Biochemist: The target is a DUF3168 domain-containing protein, and the site mixes greasy side chains, charged groups and backbone with hydrogen-bonding capacity to spare. How does a nanobody cover the nonpolar parts without leaving the polar ones buried and unpaired?

The target sequence is: MNKLADLSAALDSLEIPWANTAFRNGEEPAPPFICLVAGFSETAYADNSEYVRFMGYDVALYARERDYEREKGIEAALRAAGINYGKAVTFIDAEALVETAYSVAVEED

The starting nanobody is: QLQLVESGGGLVQAGGSMRLSCAASRNIDTDTMGWHRQAPGKQRELVAKIFGRFTQYADSVKGRFTISRDNTKNTVYLQMNSLKVEDTAVYYCAAAEFDDGRQYWGQGTQVTVSS

This is the structural model for those sequences.
């Protein structure tokens, strides 16, 4: 079972700037960077038990173009931490950015 | 605890526009905010979400709907243009809170698009 702390530790092992909330106006680093954000969907691994609750998060990589090196790094870190993920790539035309989002579930503390 | 109250729904002709509002009972700067919809007999689906300045849309509404927010008013908006009969649904405002992992939902507002 993985908790938010395990996810945070996996992200700390990367050389990519990351934050666990939205960056404030003008405070975001230059791409690439990662945002860890609360999501709306449970992953396929969510448990329906009242005694064990899972929280859905997205690990969202933002880059000016597809960044396959950083994607491989994130995926390896999640895999090493035993964290299953779904992957989705979105092009954000208004920002000239590519978002690569990894949907994960972690156990509630 | 977070309460969300939607407003702005109603009846609109196909091809028309409508703007939904969602008032939050507290600061939502760090939350992921979204609009979901549920048509009769269908599963609830994400329509749009916003986190910081980043937005995402369901393919079915991309180019027609715009999510935005005003954090000074703790309010999220959904601008819906070029409405289709298929957009008829109850629209729900939702928030995903980072710290507790909980989701908070409004009671919904009905949008009906007539041909």
């Amino acid at each position: 079972m993985n908790k938010l702390a395990d996810l945070s530790a996996a992200l700390d092992s990367l050389e990519i700037p990351w934050a666990n909330t939205a960056f404030r106006n003008g405070e975001e680093p230059a791409p690439p960077f990662i945002c860890l954000v609360a999501g709306f969907s449970e992953t396929a691994y969510a448990d329906n038990s009242e005694y064990v609750r899972f929280m859905g998060y997205d690990v969202a990589l933002y880059a000016r173009e597809r960044d396959y090196e950083r994607e491989k790094g994130i995926e390896a870190a999640l895999r090493a931490a035993g964290i299953n993920y779904g992957k989705a790539v979105t092009f954000i035309d208004a920002e000239a950015l590519v978002e690569t989002a990894y949907s994960v579930a972690v156990e509630e503390d | 605890q977070l309460q969300l109250v939607e407003s702005g729904g109603g009846l609109v002709q196909a091809g028309g526009s409508m703007r939904l509002s969602c008032a939050a009972s507290r600061n939502i700067d760090t939350d992921t905010m979204g609009w979901h919809r549920q048509a009769p007999g269908k599963q609830r689906e994400l329509v749009a979400k916003i986190f910081g300045r980043f937005t995402q849309y369901a393919d079915s509404v991309k180019g027609r709907f715009t999510i935005s927010r005003d954090n000074t008013k703790n309010t999220v908006y959904l601008q819906m243009n070029s409405l289709k009969v298929e957009d008829t649904a109850v629209y729900y405002c939702a928030a995903a809170e980072f710290d507790d992992g909980r989701q908070y939902w409004g009671q919904g507002t009905q949008v009906t698009v007539s041909s």

Structural biologist: Every structure and every effect on binding here is computed, with nothing measured. Numbering runs sequentially along each chain rather than by an antibody scheme.

Biochemist: What does T32I do in CDR1?

Structural biologist: It is predicted to destabilize the complex severely. Binder T32 hydrogen-bonds to the backbone of target A38 and lies against target F40, whereas the mutant cannot be placed reliably. Isoleucine keeps the branching but trades the hydroxyl for more carbon, so the lost bond or added bulk is probably responsible.

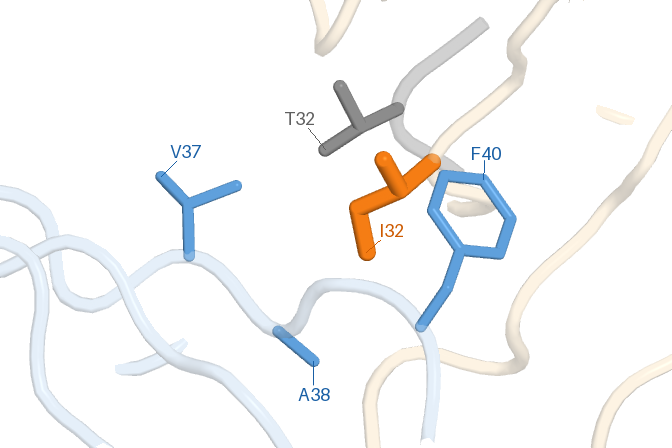
T32I beside target V37, A38 and F40, with the old side chain gray, the new one orange and target residues blue. Here and below, any dashes link polar atoms that lie close in one sampled model; only those that persist from model to model count as bonds in the text.

Biochemist: And Q103N in CDR3?

Structural biologist: That design comes out far ahead in the prediction and becomes the parent. The glutamine touches target F40 and bonds to its backbone. Asparagine still touches F40, but bonds to the backbone of target G39 and adds packing and a backbone hydrogen bond with target E42. The shorter amide seems to fit this loop better.

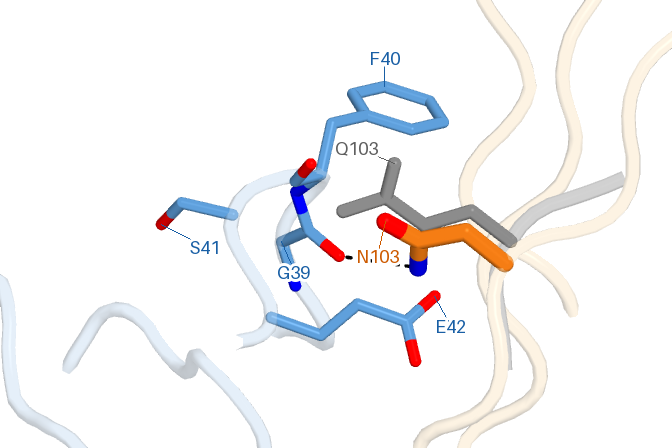
Q103N with target G39, F40, S41 and E42.

Biochemist: How does T30S fare?

Structural biologist: It is predicted to be harmful. In CDR1, T30 makes a backbone hydrogen bond with target T21, which serine only grazes. Threonine's methyl group may help hold the backbone in position.

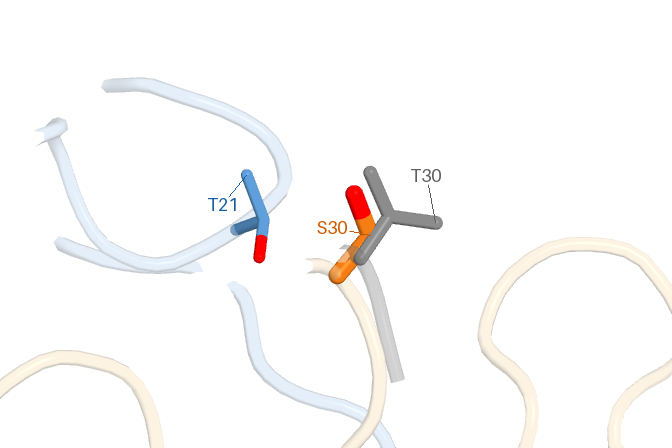
T30S next to target T21.

Biochemist: What about Q56N in CDR2?

Structural biologist: It comes out behind the parent in the prediction. Glutamine hydrogen-bonds to target E99, while asparagine hardly reaches E99 or target T90. In this pose, an amide one carbon shorter apparently cannot span the gap.

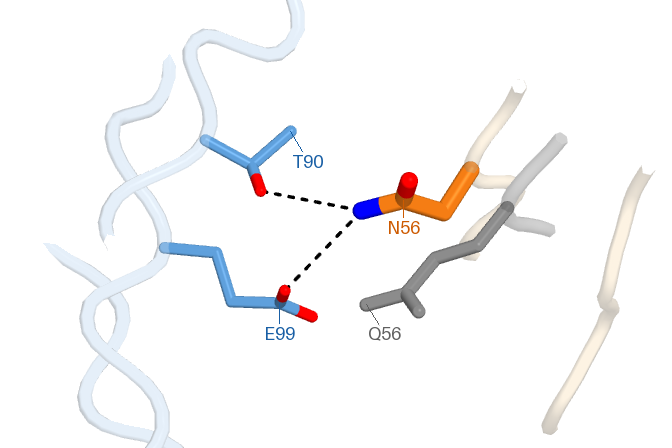
Q56N with target T90 and E99.

Biochemist: Suppose the design carries G52L+E97R.

Structural biologist: The pair is predicted to destabilize the complex. Neither position, in CDR2 and CDR3 respectively, has more than glancing contact before or after. Elsewhere, binder K49 loses its salt bridge to target D58, which suggests an indirect cost that cannot be assigned to either mutation.

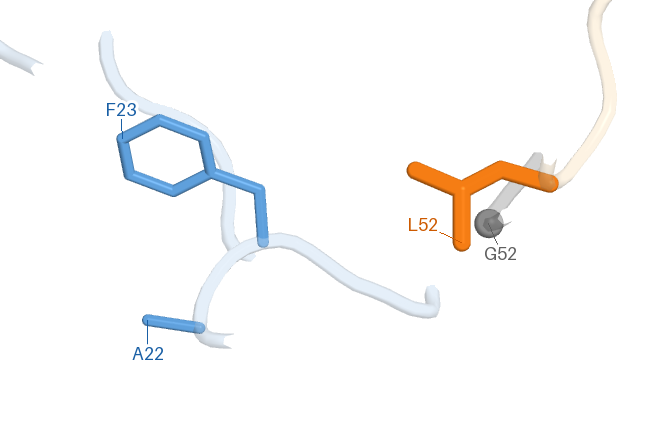
G52L near target A22 and F23.

Biochemist: What happens when F98Y adds a hydroxyl in CDR3?

Structural biologist: The design falls far behind in the prediction. Binder F98 rests against target N20, L36 and Y57. Tyrosine keeps N20 and Y57, including the backbone hydrogen bond to Y57, but loses L36. A polar tip probably suits that leucine's surroundings poorly.

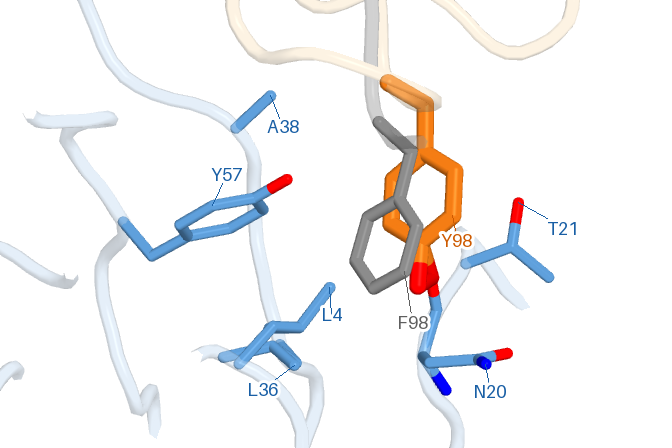
F98Y among target residues including N20, L36 and Y57.

Biochemist: And K49N+R102L?

Structural biologist: Together they are predicted to be very harmful, and no dependable pose emerges. In the parent, K49 in CDR2 touches target F40 and pairs with target D58, while R102 in CDR3 lies against target R53 despite their like charges. Losing the salt bridge is a plausible cause, but the mutations are not separated.

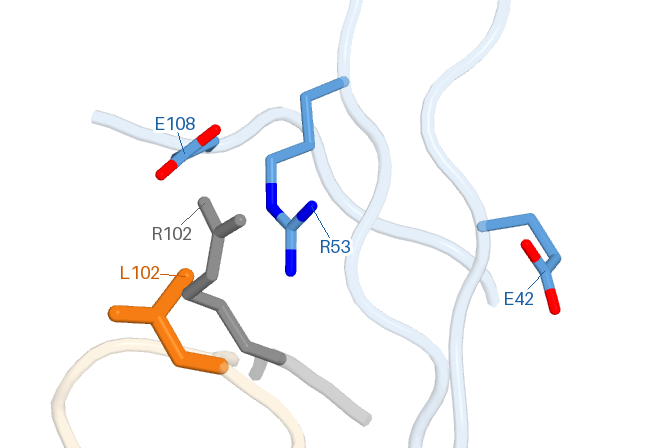
R102L with target E42, R53 and E108.

Biochemist: What comes of F51V+R53L in CDR2?

Structural biologist: A large destabilization is predicted. Valine retains position 51's contact with target V37 and adds target T21. Binder R53, however, gives up salt bridges to target E28 and E95, and the leucine simply meets target Y62. I suspect the lost charge pairing, though both mutations could contribute.

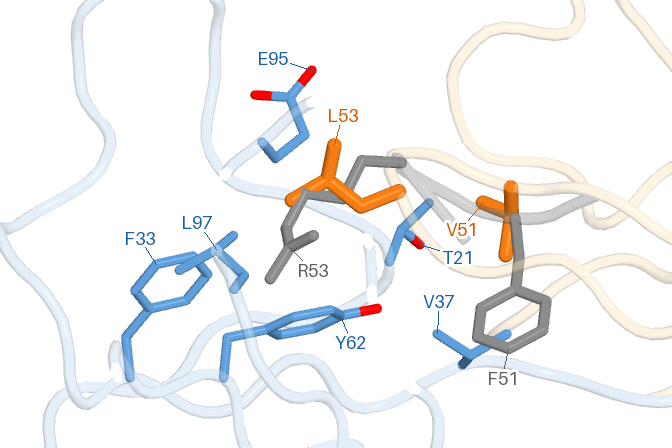
F51V+R53L near target T21, V37, Y62 and E95, with the old binder laid onto the new pose.

Biochemist: What about F51A alone?

Structural biologist: It is predicted to be helpful, and joins Q103N in the parent. Alanine still touches target V37, the ring's only steady partner. Meanwhile binder R53 takes over contacts with target F33 and Y62 from binder F54. Removing bulk may let CDR2 settle differently.

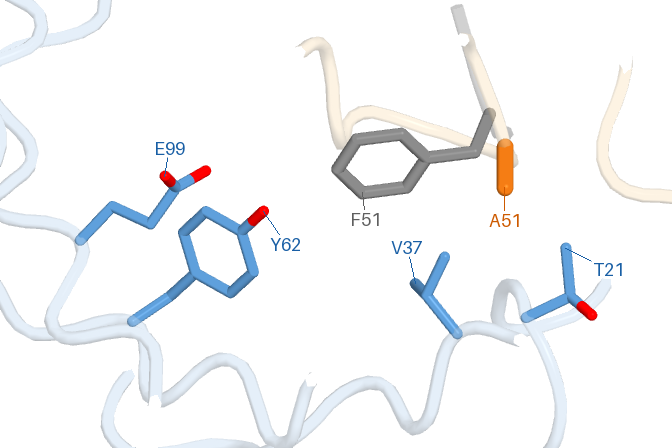
F51A with target T21, V37, Y62 and E99.

Biochemist: How does binder R53I do on that parent?

Structural biologist: It comes out behind in the prediction. Isoleucine keeps target Y62, but loses target F33 and the salt bridges to E28 and E95. This single mutation supports the idea that the acidic pair favors a long, positive side chain.

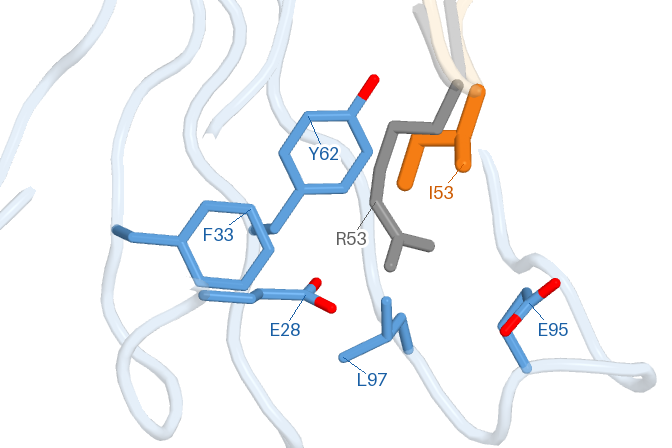
R53I with target E28, F33, Y62 and E95.

Biochemist: And Q56N+A94R?

Structural biologist: This combination is predicted to stabilize the complex, so both mutations carry forward. In CDR3, A94 only touches target F40, while arginine also hydrogen-bonds to its backbone. Binder Q56 has little contact in this parent, and N56 now bonds to target E99, so the useful length there seems to depend on the pose. Binder F54 also regains target F33 and Y62 and contacts L97. This design alone cannot divide the credit.

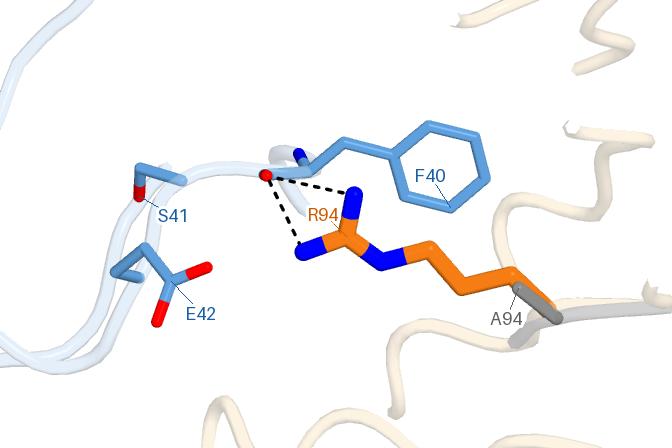
A94R beside target F40, S41 and E42, with the old binder laid onto the new pose.

Biochemist: What does A95D do next door?

Structural biologist: It is predicted to be harmless but no real gain, so the parent stays. Either residue merely brushes target F40, which may explain the tolerance. A salt bridge appears between binder R102 and target E108 without evident benefit.

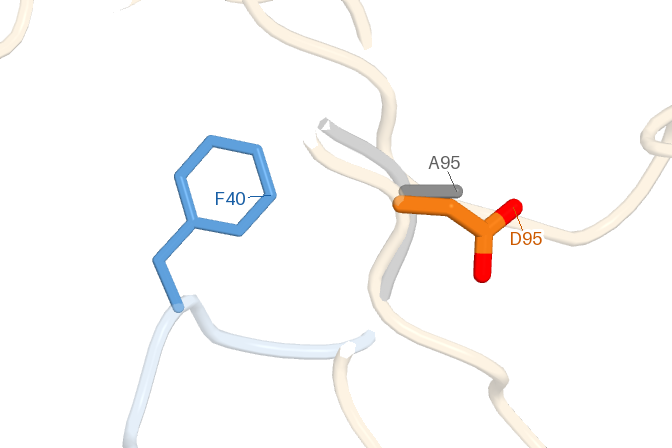
A95D near target F40.

Biochemist: How about N56Q+F98P?

Structural biologist: The prediction puts it behind the parent. Position 56 loses its bond to target E99. Proline preserves a backbone hydrogen bond with target Y57, but loses the ring's packing against target N20, L36, V37 and Y57. Either loss could account for the result.

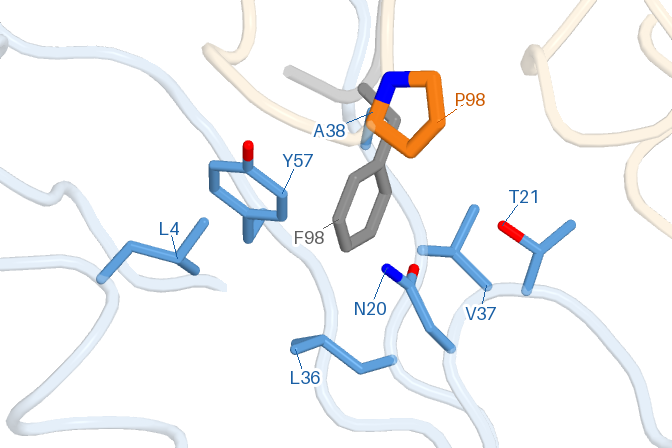
F98P with target N20, L36, V37 and Y57.

Biochemist: And F54L+R102Y?

Structural biologist: That pair is predicted to destabilize the complex strongly. Binder F54 nestles among target F33, Y62 and L97, whereas leucine sits by target V37 and D58. Tyrosine at 102 removes the like-charge pairing with target R53, but also most of the contact. Leaving the aromatic patch may be the larger cost, although that is not isolated.

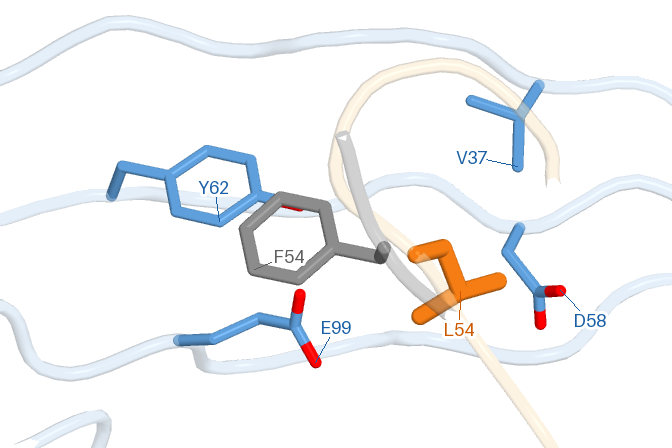
F54L with target V37, D58, Y62 and E99, with the old binder laid onto the new pose.

Biochemist: What does G52T+F54I give?

Structural biologist: It comes out far behind in the prediction. Threonine gains packing and a hydrogen bond to the backbone of target T21, which glycine only skims. But isoleucine contacts target I92 and E99 instead of the aromatic patch, and binder N56 loses its bond to E99. Both designs lacking F54 suggest that its flat ring matters, though each carries a second mutation.

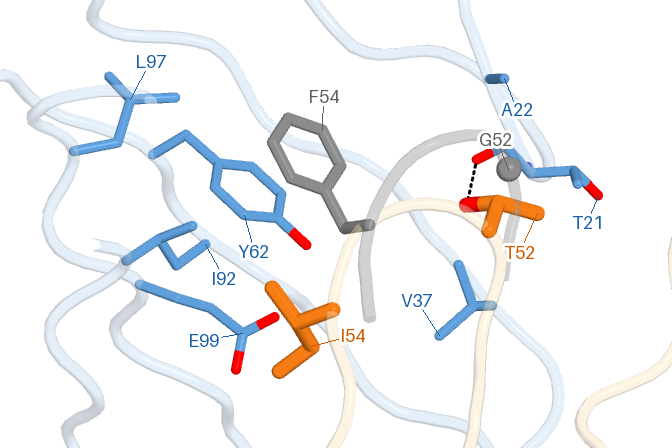
G52T+F54I with target T21, Y62, I92, L97 and E99.

Biochemist: What if R94A restores the alanine, leaving N56 in place?

Structural biologist: Reverting is predicted to be harmful. Alanine still touches target F40 but cannot make the side-chain bond to its backbone, and binder K49 loses its F40 contact too. This isolates a contribution from R94, plausibly through that hydrogen bond, while N56's share remains uncertain.

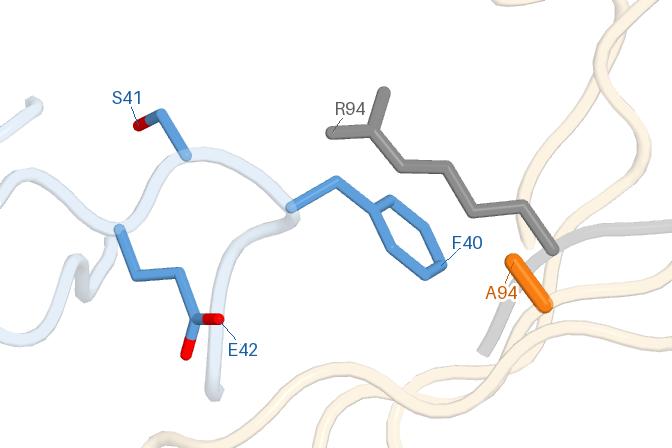
R94A with target F40, S41 and E42.

Biochemist: Which design is best overall?

Structural biologist: The one carrying F51A+Q56N+A94R+Q103N. It comes out far ahead of the start in the prediction, with a confidently modelled interface.

Its sequence is: QLQLVESGGGLVQAGGSMRLSCAASRNIDTDTMGWHRQAPGKQRELVAKIAGRFTNYADSVKGRFTISRDNTKNTVYLQMNSLKVEDTAVYYCRAAEFDDGRNYWGQGTQVTVSS

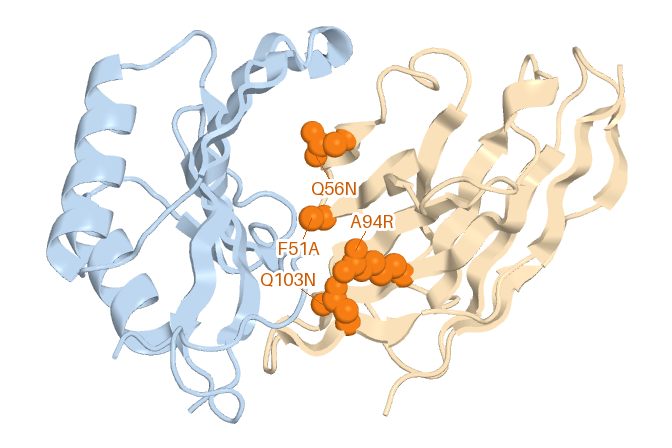
The whole final complex, with the target pale blue, the binder pale orange and the side chains that differ from the start as orange spheres.

Biochemist: So what does this target want from a binder?

Structural biologist: The predictions favor surrounding target F40 while satisfying the nearby backbone. Binder T32, H36, L46, K49, R94 and A96 all touch that residue, with the T32 hydroxyl bonding to the backbone of target A38 and R94 to that of F40. Asparagine is favored at 103, although its early contacts are not evident in the final model.

They also favor positive side chains at binder 49 and 53, facing target D58 and the E28 and E95 pair respectively. Phenylalanine suits binder 54, against target F33, Y62 and L97, and binder 98, against target L36 and Y57. Position 51 does better small, and 56 suits whichever amide reaches target E99 in that pose.

The changes to avoid, on these predictions, are replacing the binder's T32 hydroxyl or R53 charge with hydrocarbon, trimming T30 to serine and adding a hydroxyl to F98. Removing K49 or the F54 ring also looks costly, though that evidence comes only from paired mutations.